The target was a helix-turn-helix DNA-binding domain protein.

Target sequence: MTKQSELLGNVLLGLADIAELLGLSPASVRTYHTDANRRRREGNPLDQDMPAPDMVIGRTPAWKRETIDAWKSEREAAAQRNLDRLRQPRGPRTPEPVA

Starting binder sequence: SNFVPSKSPKEALKRLRKALEKGDVELAEDLTVELVDMILEEKDKKKHKKLKKKTIDTFEKVLGSPVGKSLPSKKRDAFEIMLPAVDVIPN

Folding the sequences together gives this model.
Amino acid sequence: MTKQSELLGNVLLGLADIAELLGLSPASVRTYHTDANRRRREGNPLDQDMPAPDMVIGRTPAWKRETIDAWKSEREAAAQRNLDRLRQPRGPRTPEPVA
Amino acid sequence: SNFVPSKSPKEALKRLRKALEKGDVELAEDLTVELVDMILEEKDKKKHKKLKKKTIDTFEKVLGSPVGKSLPSKKRDAFEIMLPAVDVIPN
């Protein structure tokens, strides 16, 4: 009985809370949320995308703290891979024949 | 294809803003790497944090602007991929 109430009453994070945890502006986190939703609808998610909300209370999205903590780790790992890729020299472009 | 290095971090930031606004993904990639290197080479902790913050702010301002919101989705997504590469640099 009380497990669900305690879980729901523990730590649910809104966009502003997530911005504080990441050290980013609230506007940027809202943008990340909006763009991640769009990419999911289109079937083209990025590795670093904000996860879908754990709950929507009215029209307000909410995430469990563990969901955001896992995402922070995933985002950092993806960012490091992308930086490593960006630092590799671009090879000469060899255009594919037009199909 | 041939990247001309910036003369200063201030010039690099100005060039980054313009590249983002124009949707010039390859130039923005080169400038992002250049700025990451400049941040990592900065031994003064206050200047290090300031340059990192200014670089992140540049991405955020353009992506949140009307110009940034009107960019093609592929270009906008590429820029969103670059921002965390700066963010992962330790303060």

All structures and binding effects described here are computed estimates that experiments would have to confirm.

## Mutant 1

The starting binder received Glu26→Lys, Asp77→Tyr and Leu83→Phe. Glu26 had made a backbone hydrogen bond with target Arg90, Asp77 had formed salt bridges with target Arg38 and Arg39, and Leu83 had grazed target Tyr32 and Arg75.

The set was predicted to be strongly deleterious. Tyr77 rested against target Arg39 and Leu46, and Phe83 against Tyr32, but Lys26 had no stable partner and binder Asp30 lost its bridge to Arg90. The aromatic packing probably could not repay the lost charge pairs.

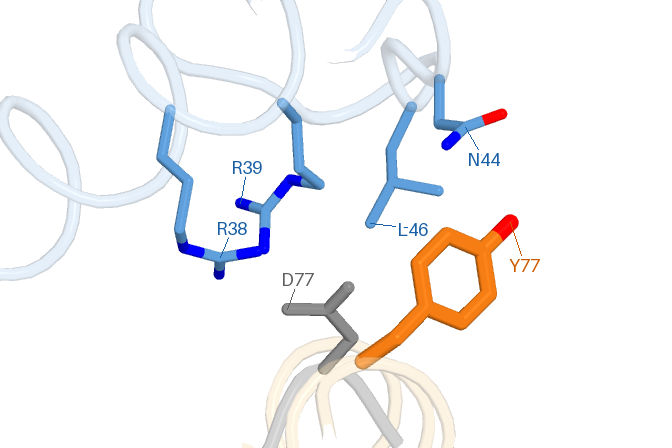
Asp77→Tyr near target Arg38, Arg39 and Leu46, with the old side chain gray, the new one orange and target residues blue. The close-ups each come from a single predicted structure, whose polar contacts are dashed; the description keeps to bonds found in a majority of the models.

## Mutant 2

Leu40→Glu, Glu80→Val and Ile81→Arg were also made in the starting binder. Leu40 had brushed target Arg87, and Ile81 had packed against target Leu46 and Asn82. Glu80 had lain against target Asp35, with a salt bridge to Arg39 and a backbone hydrogen bond to Gln48.

Computed binding went down. Glu40 gained a bridge to target Arg87, while Val80 kept only the backbone bond. Arg81 reached target Leu46, Gln48 and Asn82 but brought its positive charge near Arg85. That repulsion may have contributed, though it was not tested alone.

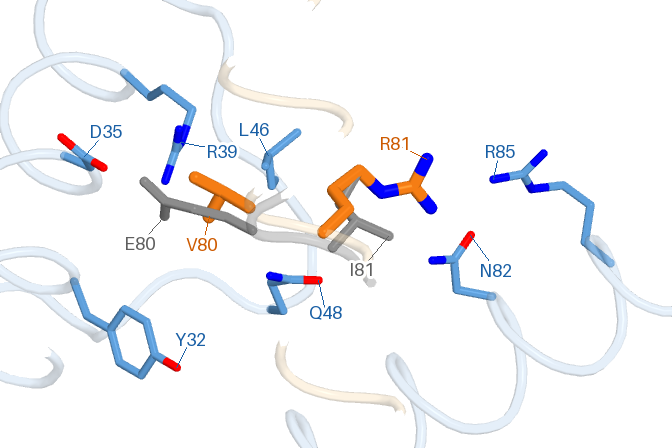
Ile81→Arg and Glu80→Val with target Asp35, Arg39, Leu46, Gln48, Asn82 and Arg85.

## Mutant 3

The single change Pro84→Asn replaced a proline in binder helix 5 that had rested on target Arg75.

It was predicted to strengthen binding, and this mutant became the current lead. Asn84 hydrogen-bonded to target Arg75 and packed against Gln48 and Ala79. Nearby, binder Met82 and Ala85 gained contacts with target Leu86 and Asn82, respectively. Proline cannot donate a helical backbone hydrogen bond, so the gain may reflect a better-seated helix as well as the new side chain.

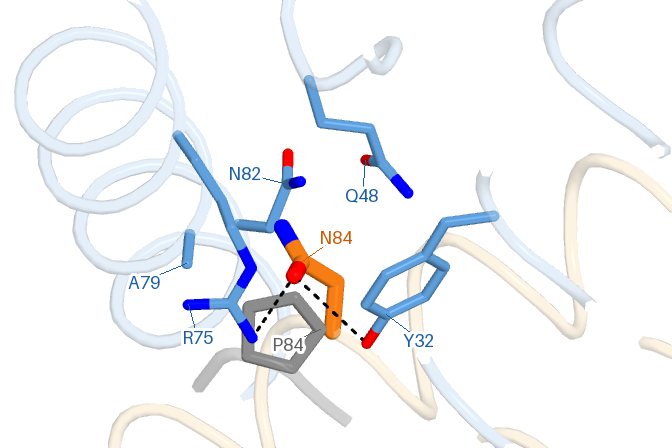
Pro84→Asn with target Gln48, Arg75 and Ala79.

## Mutant 4

This mutant combined Glu60→Arg, Ile81→Met and Asn84→Asp. In the current lead, Glu60 on helix 3 had hydrogen-bonded to target Ser25 and Ser28. Ile81 had touched target Leu46 and Asn82, and Asn84 had engaged Gln48, Arg75 and Ala79.

The changes were predicted to destabilize the complex greatly. Arg60 made no lasting contact, Met81 kept only target Asn82, and Asp84 skimmed the surface without pairing with Arg75. The bridges from binder Arg76 to target Asp35 and from binder Glu80 to target Arg39 also vanished. The interface seemed to loosen broadly, with no single change identifiable as the cause.

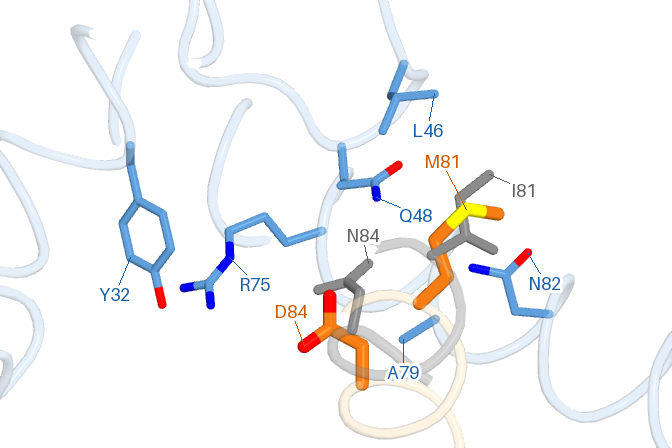
Asn84→Asp and Ile81→Met with target Leu46, Gln48, Arg75, Ala79 and Asn82.

## Mutant 5

Asp77→Trp and Ile81→Val altered successive turns of binder helix 5. Asp77 had paired with target Arg38 and Arg39, while Ile81 had leaned on target Leu46 and Asn82.

Computed binding fell sharply. The binder could not be placed reliably on the target, so no new contacts were available to explain the drop.

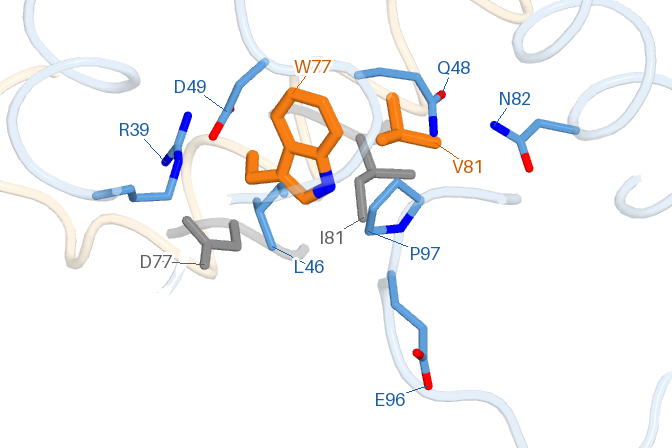
Asp77→Trp and Ile81→Val with target Arg39, Leu46, Gln48 and Asn82.

## Mutant 6

Asp77→Phe was made alone, replacing the binder carboxylate that had bridged target Arg38 and Arg39.

The change was predicted to be very harmful. Phe77 settled against target Leu46 and Gln48, and the binder shifted. Its Glu80 gained contact with target Tyr32 but lost the backbone bond to Gln48, while its Ile81 and Met82 left target Leu46 and Leu86. A nonpolar ring probably made a poor partner for the two arginines.

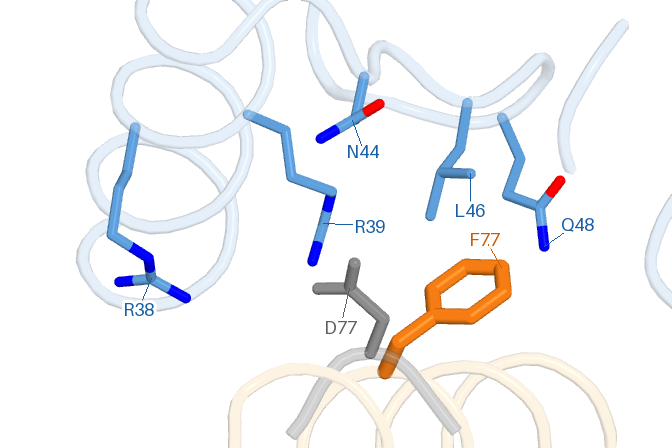
Asp77→Phe with target Arg38, Arg39, Leu46 and Gln48.

## Mutant 7

Asp77→Leu put a side chain closer to aspartate in size and shape at the same site, facing target Arg38 and Arg39.

It was predicted to weaken binding substantially. Leu77 only grazed target Gln48. Other contacts went too, including binder Arg76's bridge to target Asp35 and binder Glu60's packing against target Ser28. This suggested that losing polar contact with the arginines was costly even without aromatic bulk.

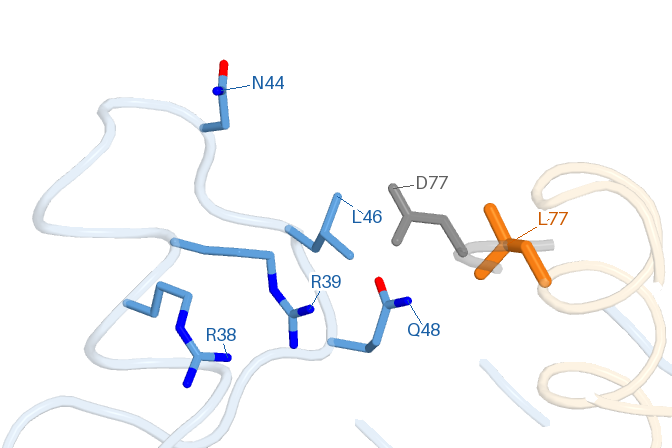
Asp77→Leu beside target Arg38, Arg39, Leu46 and Gln48.

## Mutant 8

Glu60→Leu, Asn84→Met and Asp87→Glu were introduced together. Glu60 had hydrogen-bonded to target Ser25 and Ser28, and Asn84 had contacted target Gln48, Arg75 and Ala79. Asp87 had made a hydrogen bond to target Tyr32 and a salt bridge to Arg75.

Computed binding went up, and all three changes entered the current lead. Leu60 packed against target Ala27 and Ser28, and Met84 spanned Tyr32, Gln48, Arg75 and Ala79. Glu87 kept both earlier partners and added target Leu24 and a hydrogen bond to Ser28. Broader packing around target Tyr32 and Ser28 plausibly outweighed the lost hydrogen bonds, although each change's share was unresolved.

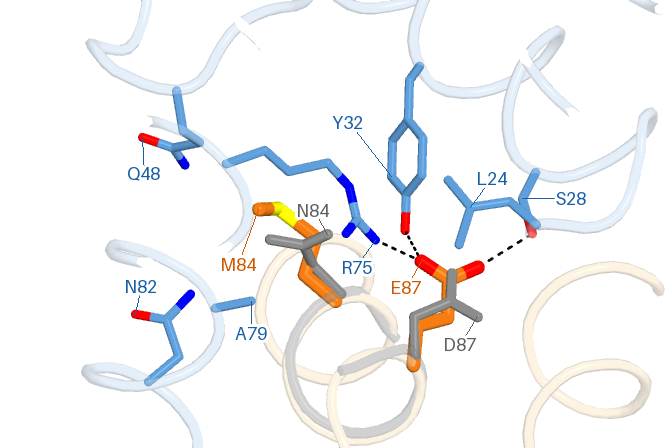
Asn84→Met and Asp87→Glu with target Leu24, Ser28, Tyr32, Gln48, Arg75 and Ala79.

## Mutant 9

Val36→Ile was paired with Glu80→Ser. Val36, on binder helix 2, had touched target Leu83 and Arg87. Glu80 had packed against target Tyr32 and Asp35 while bridging to Arg39.

The pair was predicted to be deleterious. Ile36 kept the same partners, whereas Ser80 retained only a faint contact with target Asp35. The losses at position 80 offered the likelier explanation, but crowding by Ile36 could not be excluded.

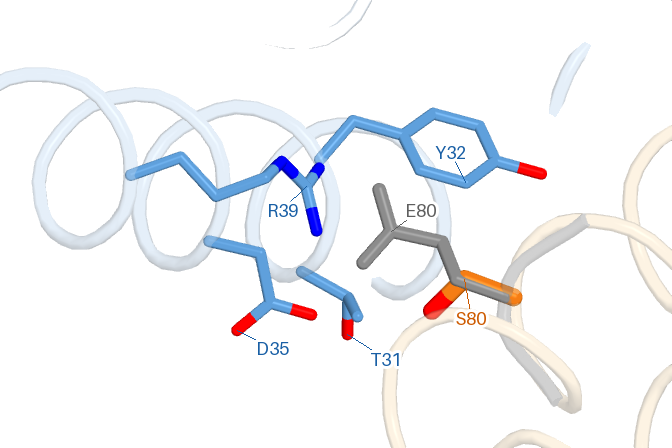
Glu80→Ser with target Tyr32, Asp35 and Arg39.

## Mutant 10

The changes were Asp77→Asn and Val88→Ala. Asp77 had bridged target Arg38 and Arg39 and touched Leu46, while Val88 had sat against target Ala79 and Leu83.

Together they were predicted to be neutral and were not carried forward. Asn77 hydrogen-bonded to target Arg39 and still touched Leu46, and Ala88 kept both partners. Binder Ile81, Met84 and Ile89 gained contacts with target Asn82, Ala78 and Leu83, respectively. A small polar group may therefore suffice at position 77, unless those gains masked the cost of losing the charge.

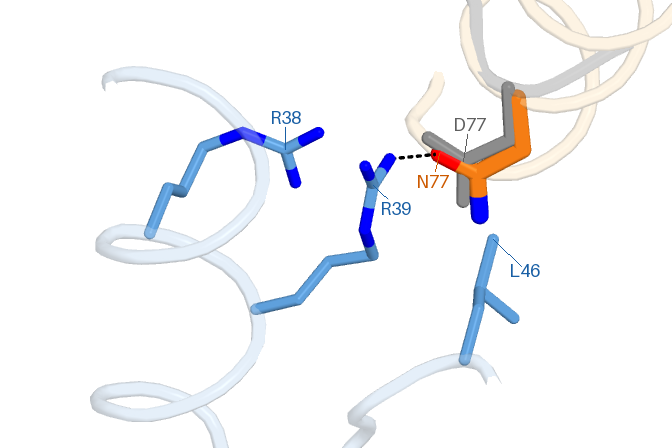
Asp77→Asn with target Arg38, Arg39 and Leu46.

## Mutant 11

Ile56→Val shortened a side chain on binder helix 3 that had made glancing contact with target Ser28.

Computed binding stayed about level, and the current lead was kept. Val56 brushed the same serine, so the missing carbon probably contributed little to the interface.

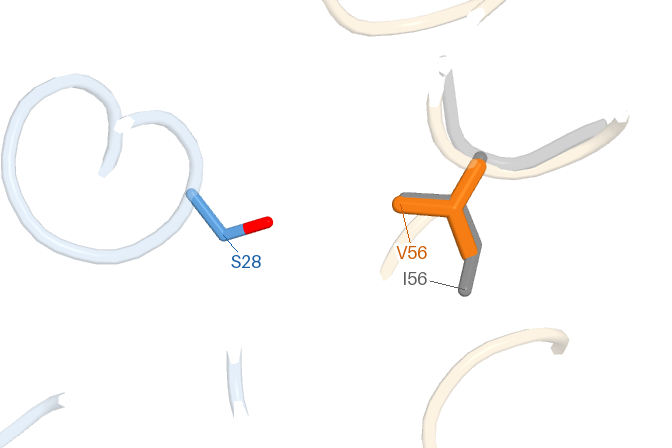
Ile56→Val beside target Ser28.

## Mutant 12

Ala85→Ile was combined with Glu87→Asp, which restored the starting residue there. Ala85 had touched target Asn82 and Leu83. Glu87 had packed against target Leu24 and Tyr32, hydrogen-bonded to Ser28 and Tyr32, and bridged to Arg75.

This mutant was predicted to stabilize the complex and became the current lead. Ile85 covered Ala79, Asn82, Leu83 and Leu86 along a target helix. Asp87 kept target Leu24 and both hydrogen bonds but gave up the salt bridge. Binder Glu26, Ile81 and Val88 gained packing, while Met84 lost target Ala79. Fuller coverage of a largely nonpolar helix face was a plausible reason, though neither change was tested alone.

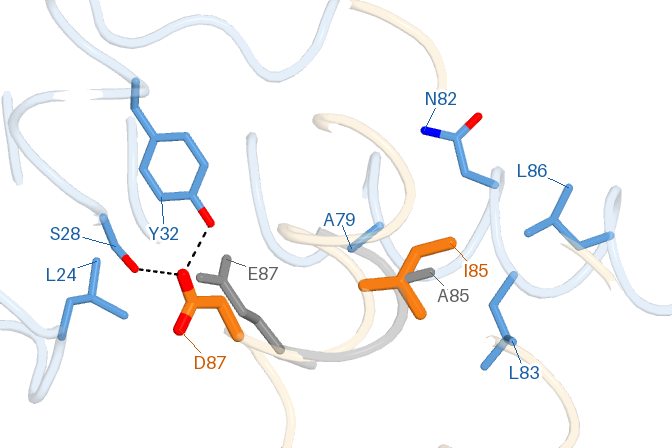
Glu87→Asp and Ala85→Ile with target Leu24, Ser28, Tyr32, Ala79, Asn82, Leu83 and Leu86.

## Mutant 13

Leu60→Arg and Met84→Asp placed charges at two binder positions. Leu60 had rested on target Ala27 and Ser28, and Met84 on target Tyr32, Gln48 and Arg75.

The combination was predicted to be severely harmful. Arg60 hydrogen-bonded to target Tyr32, and both Asp84 and binder Asp87 bridged to target Arg75. However, binder positions 80 and 84 stopped packing against Tyr32, and binder Arg76 lost its bridge to target Asp35. The new polar bonds probably could not cover the lost packing and the cost of stripping water from charged groups.

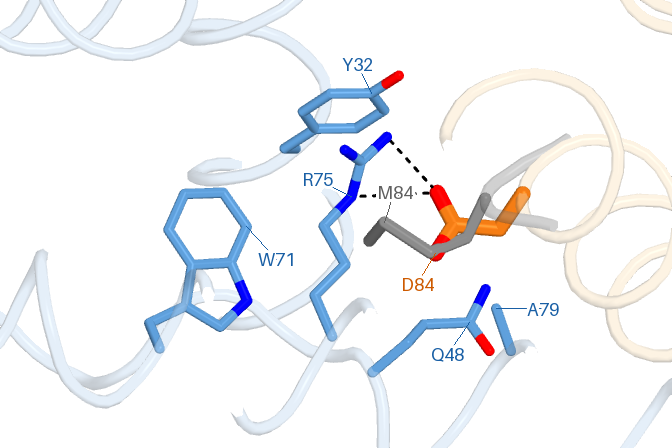
Met84→Asp with target Tyr32, Gln48 and Arg75.

## Mutant 14

Glu80→Val was made alone in the current lead. Glu80 had touched target Tyr32 and Asp35, bridged to Arg39 and made a backbone bond to Gln48, with its charge near both Asp35 and Asp49.

The change was predicted to be harmless, with no clear gain, and was not kept. Val80 packed only against target Tyr32. Relief from repulsion may have balanced the lost bonds. Ser80 in mutant 9 had lacked this tyrosine contact, which hinted that the packing mattered.

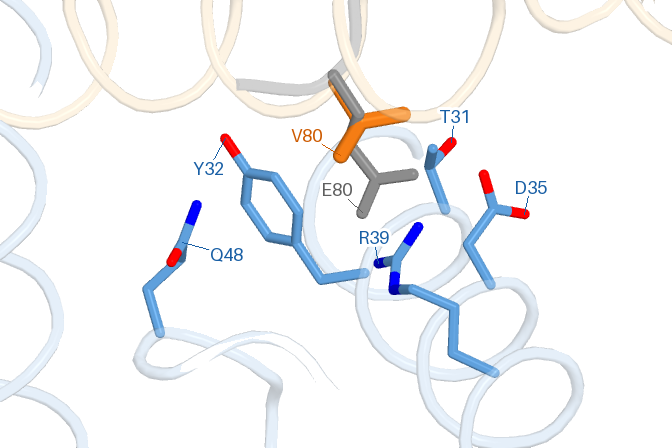
Glu80→Val with target Tyr32, Asp35, Arg39 and Gln48.

## Mutant 15

Asp30→Asn removed the charge from a binder helix 2 residue that had paired with target Arg90.

Computed binding hardly moved, so the current lead stood. Asn30 had no persistent contact, binder Glu26 lost its backbone bond to Arg90, and binder Ile85 left target Leu86. Arg90 lies in a loop near the target's end, where flexibility and exposure to water may make a salt bridge worth little.

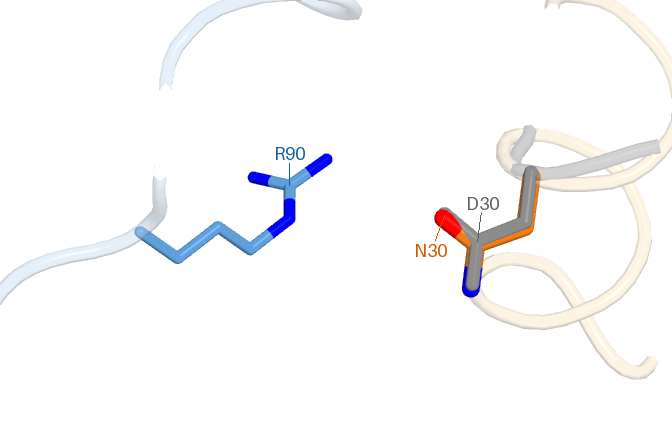
Asp30→Asn beside target Arg90.

## Mutant 16

Arg76→Asn, Asp77→Trp and Met84→Gln all fell on binder helix 5. Arg76 had bridged target Asp35 while lying near Arg38, and Asp77 had paired with target Arg38 and Arg39. Met84 had covered target Tyr32, Gln48 and Arg75.

The three changes were predicted to weaken binding and were dropped. Asn76 only skimmed target Asp35 and Arg39, Trp77 lay against Arg39, Asn44 and Leu46, and Gln84 kept only Tyr32. Lost salt bridges and thinner packing at position 84 could both have contributed. The contacts did not explain why the penalty was milder than in other mutants with an aromatic residue at 77.

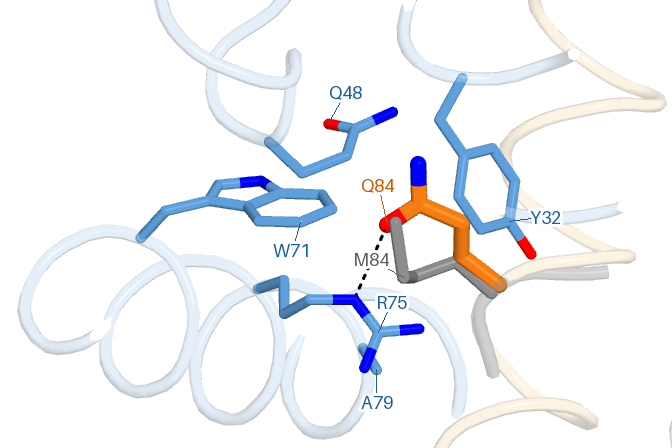
Met84→Gln with target Tyr32, Gln48 and Arg75.

## What the predictions favor

Mutant 12 was the best design overall, with computed binding far stronger than that of the starting binder. Its net changes were Glu60→Leu, Pro84→Met and Ala85→Ile.

Final binder sequence: SNFVPSKSPKEALKRLRKALEKGDVELAEDLTVELVDMILEEKDKKKHKKLKKKTIDTFLKVLGSPVGKSLPSKKRDAFEIMLMIVDVIPN

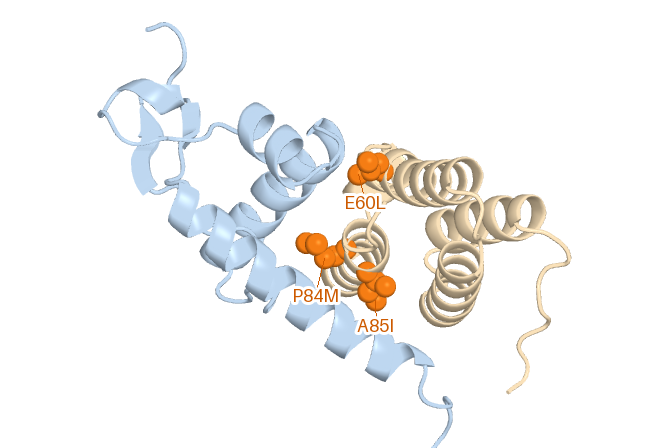
The final complex, with the target pale blue, the binder pale orange and side chains that differ from the start as orange spheres.

The predictions favor an interface carried mainly by binder helix 5. Position 77 needs a small polar side chain facing target Arg38 and Arg39: aspartate, or possibly asparagine. Position 80 accepts glutamate or valine, both of which reach target Tyr32. At 84, asparagine was predicted to be more helpful than proline, and the best design used methionine to span target Tyr32, Gln48 and Arg75.

Nonpolar side chains also appear favored at binder position 85, against target Ala79, Leu83 and Leu86, and at 60, against target Ala27 and Ser28, though both arrived alongside other changes. An acidic residue at 87 supplies hydrogen bonds to target Ser28 and Tyr32. Binder helix 2 adds packing and salt bridges along target Leu83 to Arg90, although the charge on binder Asp30 appears dispensable.

The predictions argue most clearly against aromatic or other nonpolar residues at binder position 77 and proline at 84. On evidence from combined changes only, they also disfavor arginine at 60, aspartate at 84, serine at 80 and replacing Ile81.